The target, a DUF1249 domain-containing protein from Xanthomonadales (possibly just one domain of it), has this sequence: MYLTAREISALLPGRFSMLMGLQAESFHRLERLFALRMRAPGIYMSDVGDGMNVHLDLRERHAYTLELELTYAFHDPDTGRRAPEAQIRMYTDAHLAEALHCHPGRGRWDVLNLRAPPPLILRHRLRMASFLSRWLEFLDAHGHAPQTLVAVPAHDPEPLRA

The starting design is an 81-residue minibinder: RPYFVDIPFPDDDDYEGFMLFVQDGKLTVIGSSSDDDYTVEEGDDSVTITFPEQNITVTITAEIADGDSITVIDYTVVVNQ

Predicted structure:
């Protein structure tokens, strides 16, 4: 079996530590951006006037975890799906945010086969964590903050159209 | 608004995903890879990303319309041997 240079890099000893660092940084960034500990489950939207409103679905709150989805509410006209999207689990006791599913847009590689070799699994997790980290940094730099995130009324939804 | 492209790498079954923005008339790119050293050179309507360990250069070019919208996205992938 031959590995690409990228696959070989995923075998380096520091890659697991890099993943943990990204997950810790993303946890901190999410708390700073959205103050999620204080919020009830539901749909939220953040508008900073740049035409790229961010939507956050706080789906579940458990004793030590939060389950949430982050997206821009743009429809991809070819697939009808929103993009980008991130499905995130925050571990509030460990201060880690894991990107369970995160990709920048249309892609065939947004779901990993659980039978894949360990170096490919780690590379996939690093890609998801890296994109989430960069996306959250972008949101922070553009003025998203707890005061810009507002609840969306559930009984009066807008059509899914950008 | 954000735009997206998946770019297949030569010799690889995988894709590098890129999220594209226009900021102040300039193309900005956020890639999904963080496990490789790479450099980024940003122009007004293009971005050049170099992956030195793989000897790969990716160039993404956009036609940018009024209102910072992208009307065309094109790319090249070059293996530098």
């Amino acid at each position: 079996m031959y590995l690409t240079a990228r696959e070989i890099s995923a075998l380096l000893p520091g890659r697991f530590s890099m993943l943990m660092g990204l997950q810790a940084e993303s946890f901190h960034r999410l708390e700073r951006l959205f103050a999620l500990r204080m919020r009830a489950p539901g749909i939220y939207m953040s508008d900073v006037g740049d035409g790229m409103n961010v939507h956050l679905d706080l789906r579940e709150r458990h004793a030590y975890t939060l389950e949430l989805e982050l997206t821009y509410a743009f429809h991809d006209p070819d697939t009808g799906r929103r993009a980008p999207e991130a499905q995130i689990r925050m571990y509030t006791d460990a201060h880690l945010a894991e990107a369970l599913h995160c990709h920048p847009g249309r892609g065939r590689w947004d779901v990993l086969n659980l039978r894949a070799p360990p170096p490919l699994i780690l590379r996939h997790r690093l890609r998801m964590a890296s994109f989430l980290s960069r996306w959250l940094e972008f949101l922070d730099a553009h003025g998203h903050a707890p005061q810009t995130l507002v609840a969306v009324p559930a009984h009066d939804p807008e059509p899914l159209r950008a | 608004r954000p735009y997206f492209v998946d770019i297949p790498f030569p010799d690889d079954d995988d894709y590098e995903g890129f999220m594209l923005f226009v900021q102040d008339g300039k193309l900005t790119v956020i890639g999904s890879s963080s496990d490789d050293d790479y450099t980024v050179e940003e122009g007004d309507d293009s971005v050049t990303i170099t992956f030195p360990e793989q000897n790969i250069t990716v160039t993404i070019t956009a036609e940018i319309a009024d209102g910072d919208s992208i009307t065309v996205i094109d790319y090249t992938v070059v293996v530098n041997q």

The site is mostly helical. It combines the target's arginines 15, 108, 123, 127 and 134 with the nonpolar Met52, Tyr72, Pro104, Phe131, Trp135 and Phe138, and the acidic Asp50 and Glu85. Structures and outcomes here are all computed, and none was measured in an experiment. The starting design has no reliably predicted position on the target.

## Step 1: Y38F

What happens when binder loop residue Tyr38, which has no established contacts, loses its hydroxyl through Y38F?

The variant is a poorer predicted binder and is dropped. It too lacks a dependable pose, so contacts cannot explain the difference.

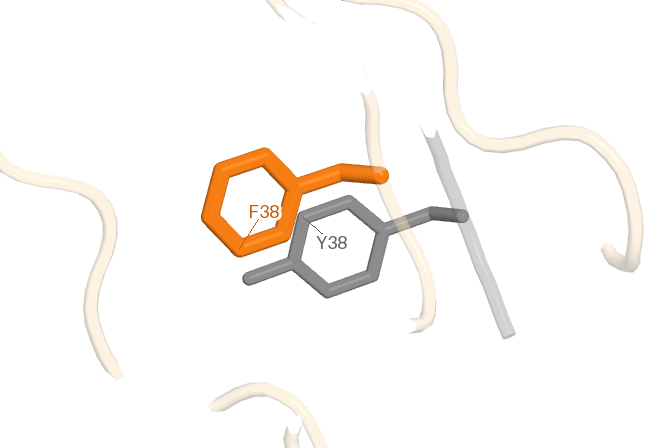
Y38F is shown with the old binder laid onto the new pose, the old side chain gray and the new one orange; target residues, blue in these close-ups, are too distant to be drawn here. Dashes in these pictures mark polar contacts in a single prediction; a bond that most other predictions lack is treated as absent in the text.

## Step 2: P2Y

How does the starting design respond to P2Y, which swaps a loop proline with no known partner for a large aromatic residue?

Predicted affinity decreases, and Pro2 stays. The binder's placement is still uncertain, leaving the cause open.

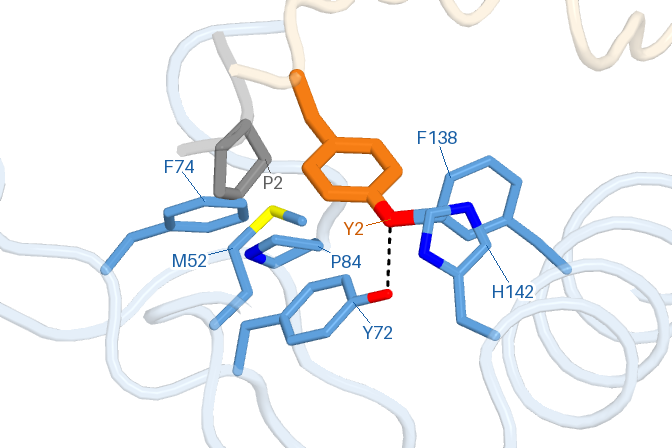
P2Y is shown with target Met52, Tyr72, Phe74 and Phe138.

## Step 3: G17T

Gly17, in the binder's second strand, has no defined contacts either. What does G17T do?

The modelled interface improves, making this the best design so far. A credible pose appears, with Thr17 just brushing target Arg127. Threonine suits strands much better than glycine, so it probably helps by steadying the binder's sheet.

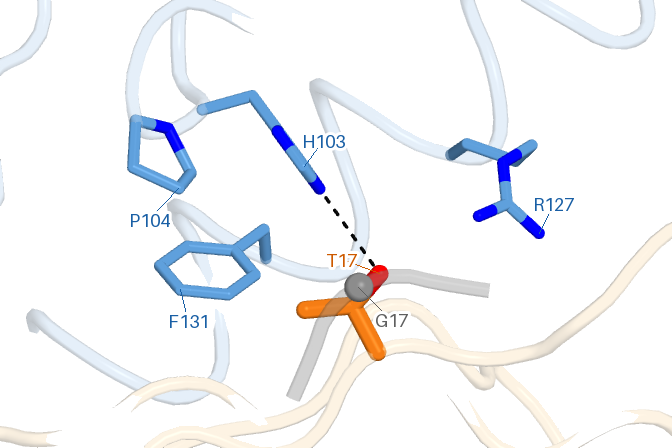
G17T is shown with target His103, Pro104, Arg127 and Phe131.

## Step 4: Q23K

Binder Gln23, on the same strand, grazes target Asp50. What comes of adding a positive charge with Q23K?

Predicted affinity increases, and the change is kept. Lys23 still only grazes Asp50, though their opposite charges may attract. Elsewhere, binder Asp14 gains a hydrogen bond to target Trp109, while binder Asp12 leaves target Arg6.

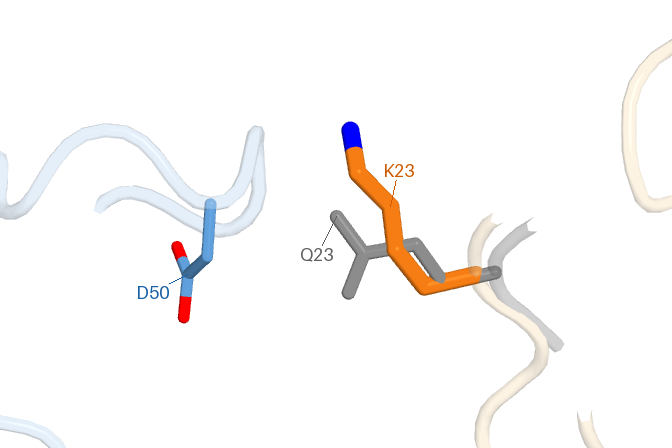
Q23K is shown with target Asp50.

## Step 5: S34Q

Binder loop residue Ser34 lightly touches target Ser130 and Arg134. How does the longer side chain of S34Q fare?

The modelled interface deteriorates sharply, and the pose becomes unreliable. Glutamine may be too large for a loop lying against this helix, so Ser34 remains.

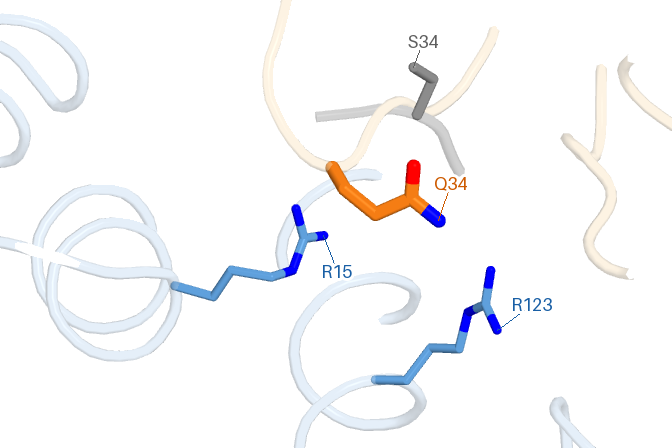
S34Q is laid onto the earlier design's pose, with target Arg15 and Arg123.

## Step 6: Y38H

Binder Tyr38 now rests against target Arg134. What is the effect of a smaller ring, Y38H?

The change is expected to hurt greatly and is discarded. No trustworthy pose remains. Since phenylalanine also fell short, tyrosine's combination of a broad ring and a hydroxyl may matter here.

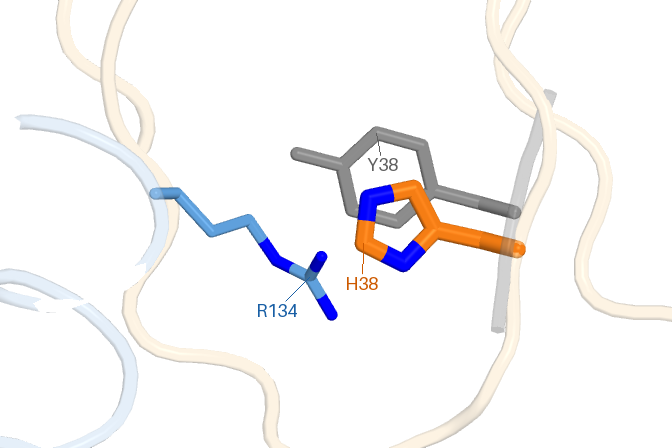
Y38H is shown with target Arg134.

## Step 7: R1V

The binder's first residue, Arg1, lies against target Phe74. What follows from R1V?

This is a far poorer predicted binder, with no settled placement, so Arg1 is retained. Valine may lack the reach that lets arginine lie across an aromatic ring.

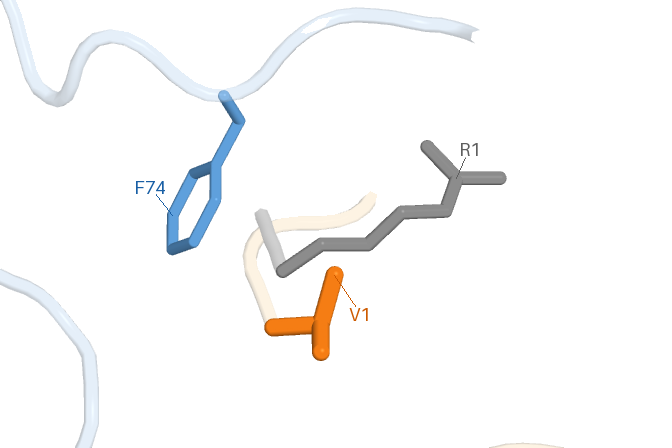
R1V is shown with target Phe74.

## Step 8: Y15E, I30T and D35E

Binder Tyr15 hydrogen-bonds to target Gly107, Asp110 and Arg127. Binder Ile30 contacts target Phe138, and binder Asp35 forms a salt bridge with target Arg15 while touching Met18. What do Y15E, I30T and D35E do together?

Predicted affinity decreases steeply, and none is kept. Glu15 trades the Gly107 and Asp110 bonds for a salt bridge to target Arg108. Thr30 brings a polar group against target Met52, Tyr72 and Phe138, and Glu35 loses the Arg15 bridge. Any of these could contribute.

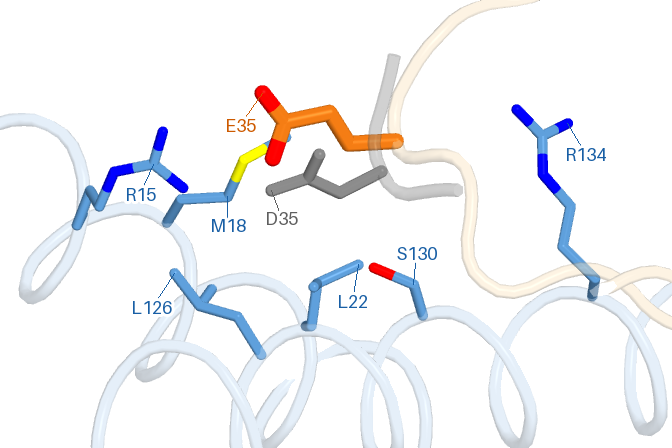
D35E is shown with target Arg15, Met18, Ser130 and Arg134.

## Step 9: Y15F

Binder Tyr15 bonds to target Asp110 and the Gly107 backbone, and through its own backbone to Arg127. What if Y15F removes only its hydroxyl?

The modelled interface deteriorates, so Tyr15 stays. Phe15 holds the Arg127 bond but loses the others, and binder Asp14 lets go of target Trp109. In this pose, the hydroxyl appears to help secure the loop.

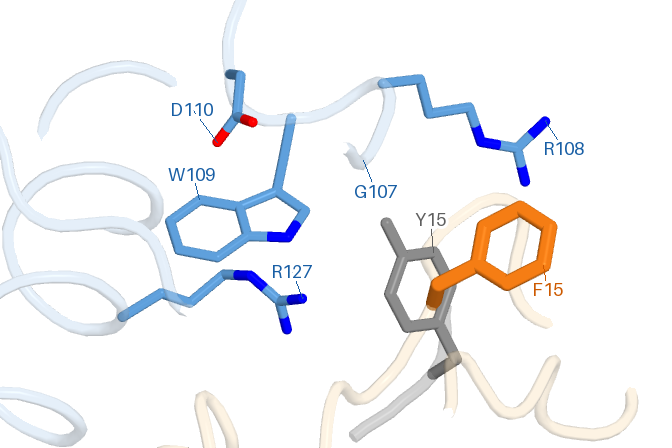
Y15F is shown with target Gly107, Trp109, Asp110 and Arg127.

## Step 10: S32E and D36M

Binder Ser32 makes a backbone-to-backbone hydrogen bond with target Phe131, and the backbone of binder Asp36 bonds to target Arg134. How does the design take S32E with D36M?

The pair is expected to hurt badly and is set aside. The pose is no longer dependable. Longer side chains may obstruct the backbone's close approach, although neither change is tested alone.

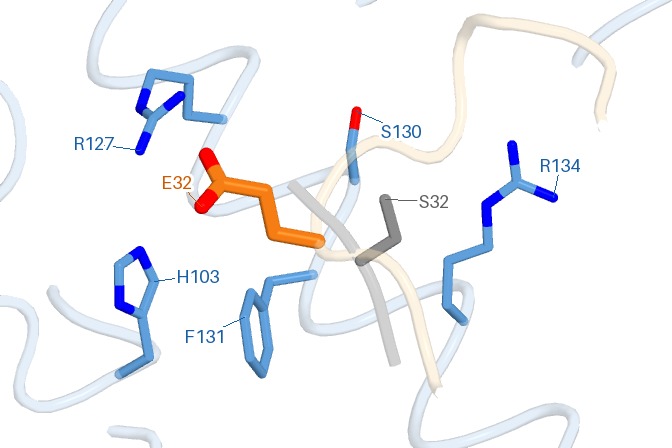
S32E is laid onto the earlier design's pose, with target Arg127, Ser130, Phe131 and Arg134.

## Step 11: F4Y and T28R

Phe4, in the binder's first strand, nestles against target Pro84, Pro104 and Phe131, while binder Thr28 skims target Phe138. What results from F4Y and T28R?

The result is a better predicted binder, and both changes carry forward. Tyr4 stays on Pro104 and hydrogen-bonds to the backbone of target Arg82, whereas Arg28 has no lasting contact. Binder Asp14 exchanges target Trp109 for a salt bridge with Arg108, and a backbone bond to target Arg127 passes from binder Tyr15 to Ser33. The new hydroxyl may help, but its share cannot be isolated.

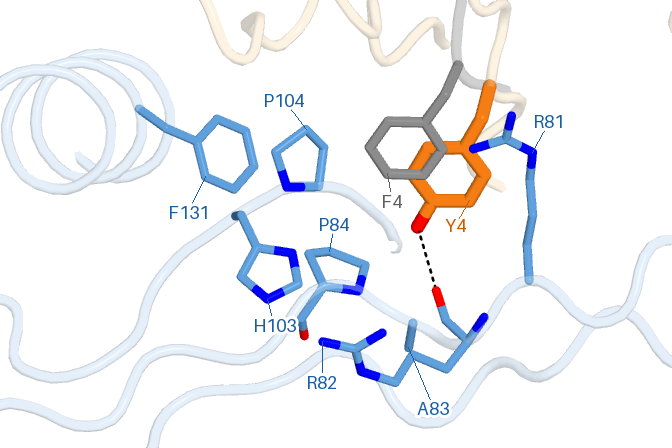
F4Y is shown with target Arg82, Pro84, Pro104 and Phe131.

## Step 12: P2I

Binder Pro2 sits against target Met52 and Phe74. How does P2I compare?

Predicted affinity decreases greatly, and the change is rejected. Ile2 keeps both contacts and adds target Tyr72, but binder Arg1 leaves target Phe74 and binder Ser33 leaves target Pro104. As tyrosine also did worse, proline's rigid backbone may matter more than extra nonpolar surface.

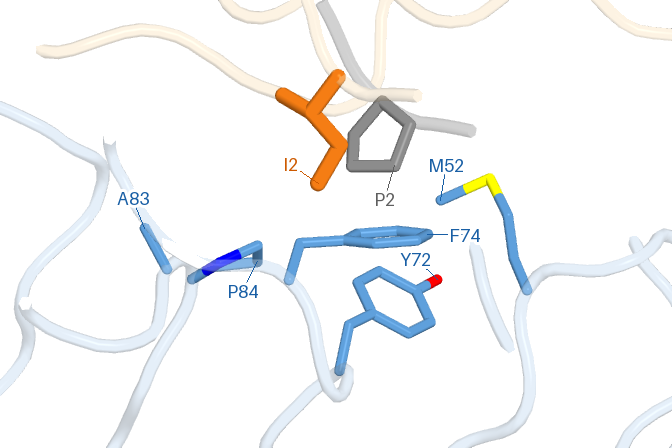
P2I is shown with target Met52, Tyr72 and Phe74.

## Step 13: I30L

Ile30, in the binder's third strand, presses on target Trp135 and Phe138. What does its isomer do in I30L?

The modelled interface deteriorates severely, losing its reliable pose, so Ile30 remains. Isoleucine's particular shape probably suits both the strand and this aromatic patch.

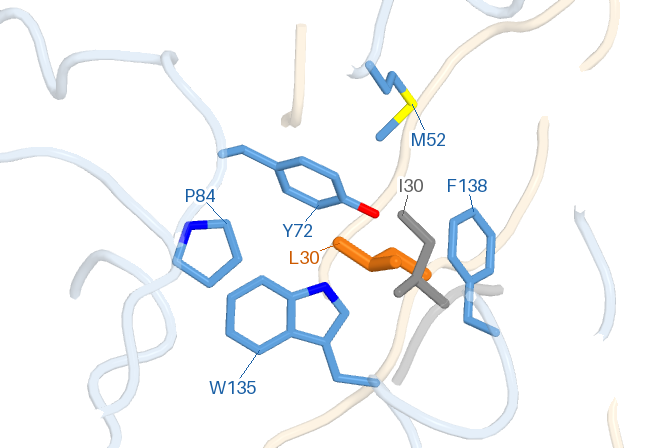
I30L is shown with target Met52, Tyr72, Trp135 and Phe138.

## Step 14: D6Y, S33T and Y38W

Binder Asp6 has no persistent partner. Binder Ser33 touches target Pro104 and Trp109 and bonds to Arg127, while binder Tyr38 both contacts and bonds to target Arg134. Where do D6Y, S33T and Y38W lead?

They give a much poorer predicted binder and are dropped. Tyr6 reaches target Arg106, and Trp38 preserves the Arg134 contacts. Thr33 loses Trp109, and binder Asp14 no longer nestles against target Arg108. These modest shifts do not readily explain so large a decline.

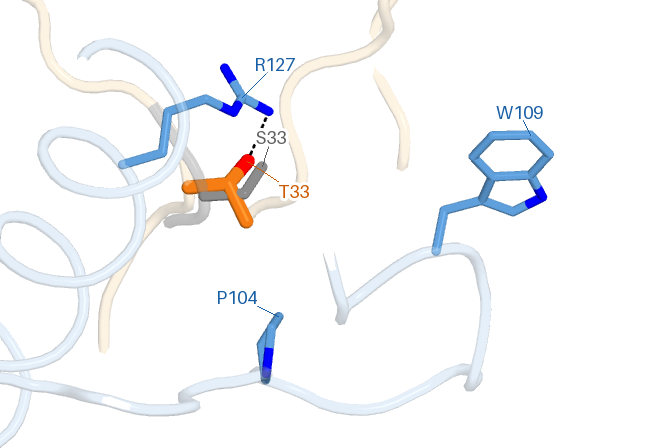
S33T is shown with target Pro104, Trp109 and Arg127.

## Step 15: P2L, Y4E and G31Y

Binder Pro2 contacts target Met52 and Phe74, binder Tyr4 engages target Arg82 and Pro104, and binder Gly31 grazes target Phe131 and Arg134. What is the joint effect of P2L, Y4E and G31Y?

Predicted affinity decreases drastically, and all are discarded. With no credible pose, the cause is uncertain: lost rigidity at 2, a missing ring at 4 and crowding at 31 are all plausible.

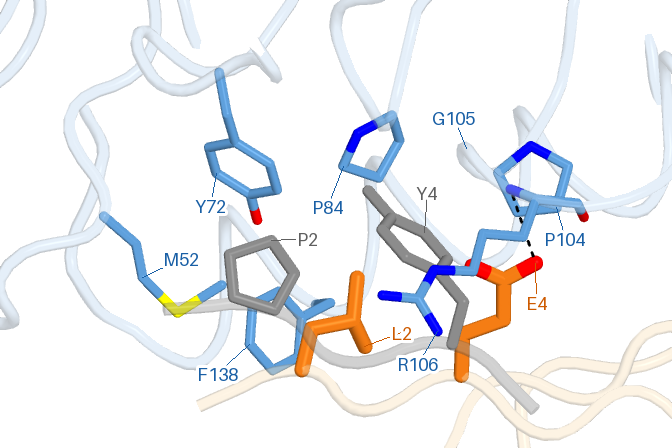
Y4E and P2L are shown with target Met52, Tyr72, Pro84 and Pro104.

## Step 16: D12E

Binder loop residue Asp12 makes no sustained contact with the target. What does one more methylene, D12E, do?

The change is expected to help and joins the best design so far. Glu12 forms a salt bridge with target Arg123, probably because the same charge now reaches farther.

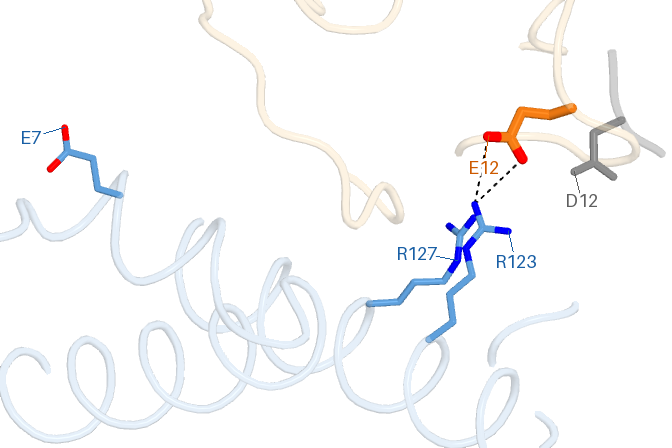
D12E is shown with target Glu7, Arg123 and Arg127.

## Step 17: Y15P, E16A and G31A

Binder Tyr15 now only brushes target Trp109, binder Glu16 forms a salt bridge with target Arg127, and binder Gly31 skims target Phe131 and Arg134. What happens with Y15P, E16A and G31A?

The modelled interface improves, and all three are kept. Ala16 gives up the salt bridge, Pro15 bonds to Arg127 through its backbone, and Ala31 fits against target Phe131, Arg134 and Trp135. The pose shifts: binder Tyr4 bonds to target Glu85, binder Ser32 bonds to the Phe131 backbone, and the binder's first two residues leave target Phe74.

Ala31 may fill a small gap, and proline may stiffen a loop whose tyrosine had already lost its hydrogen bonds. No single change can be credited.

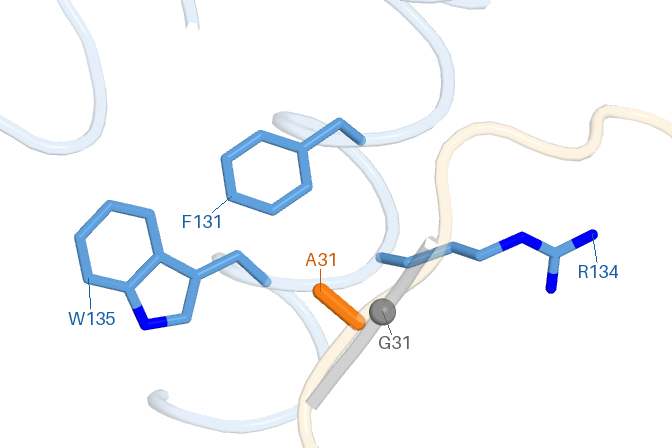
G31A is shown with target Phe131, Arg134 and Trp135.

## What the target wants

The best design overall, a far better predicted binder than the start and now confidently placed, carries F4Y, D12E, Y15P, E16A, G17T, Q23K, T28R and G31A: RPYYVDIPFPDEDDPATFMLFVKDGKLRVIASSSDDDYTVEEGDDSVTITFPEQNITVTITAEIADGDSITVIDYTVVVNQ

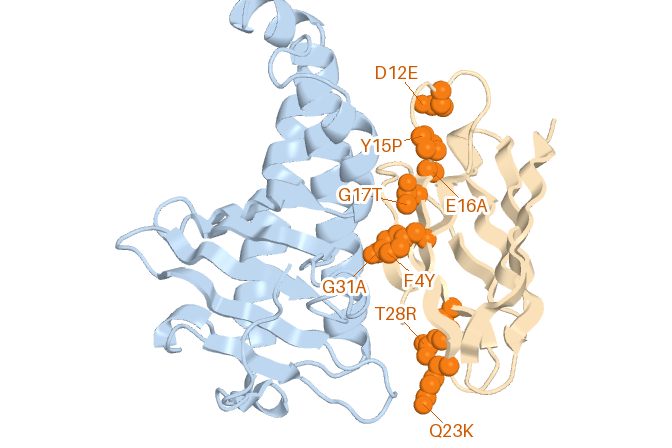
The final complex shows the target in pale blue and the binder in pale orange, with side chains that differ from the start as orange spheres.

The predictions favor a closely fitted nonpolar center. Binder Met19, Ile30 and Ala31 cover the target's Phe131, Trp135 and Phe138, while binder Pro2 and Phe21 meet target Tyr72 and Met52, respectively. Binder Tyr4 offers a ring to target His103 and Phe131 and a hydroxyl to Glu85. Strand-friendly binder Thr17 rests on target Pro104.

Around this center, they favor complementary charges. Binder Asp13 and Asp14 pair with target Arg123, Asp14 also with Arg108, and binder Asp35 with target Arg15. Glutamate is preferred at binder position 12, although its salt bridge is absent from the final model. Binder Lys23 lies against target Asp50.

The binder's serines at 32 to 34, with Asp36 and Tyr38, hold close to the target helix bearing Arg127, Phe131 and Arg134, largely through backbone hydrogen bonds. The predictions argue against lengthening binder Ser34, replacing Pro2 or Tyr38, putting valine at position 1, or exchanging Ile30 even for leucine.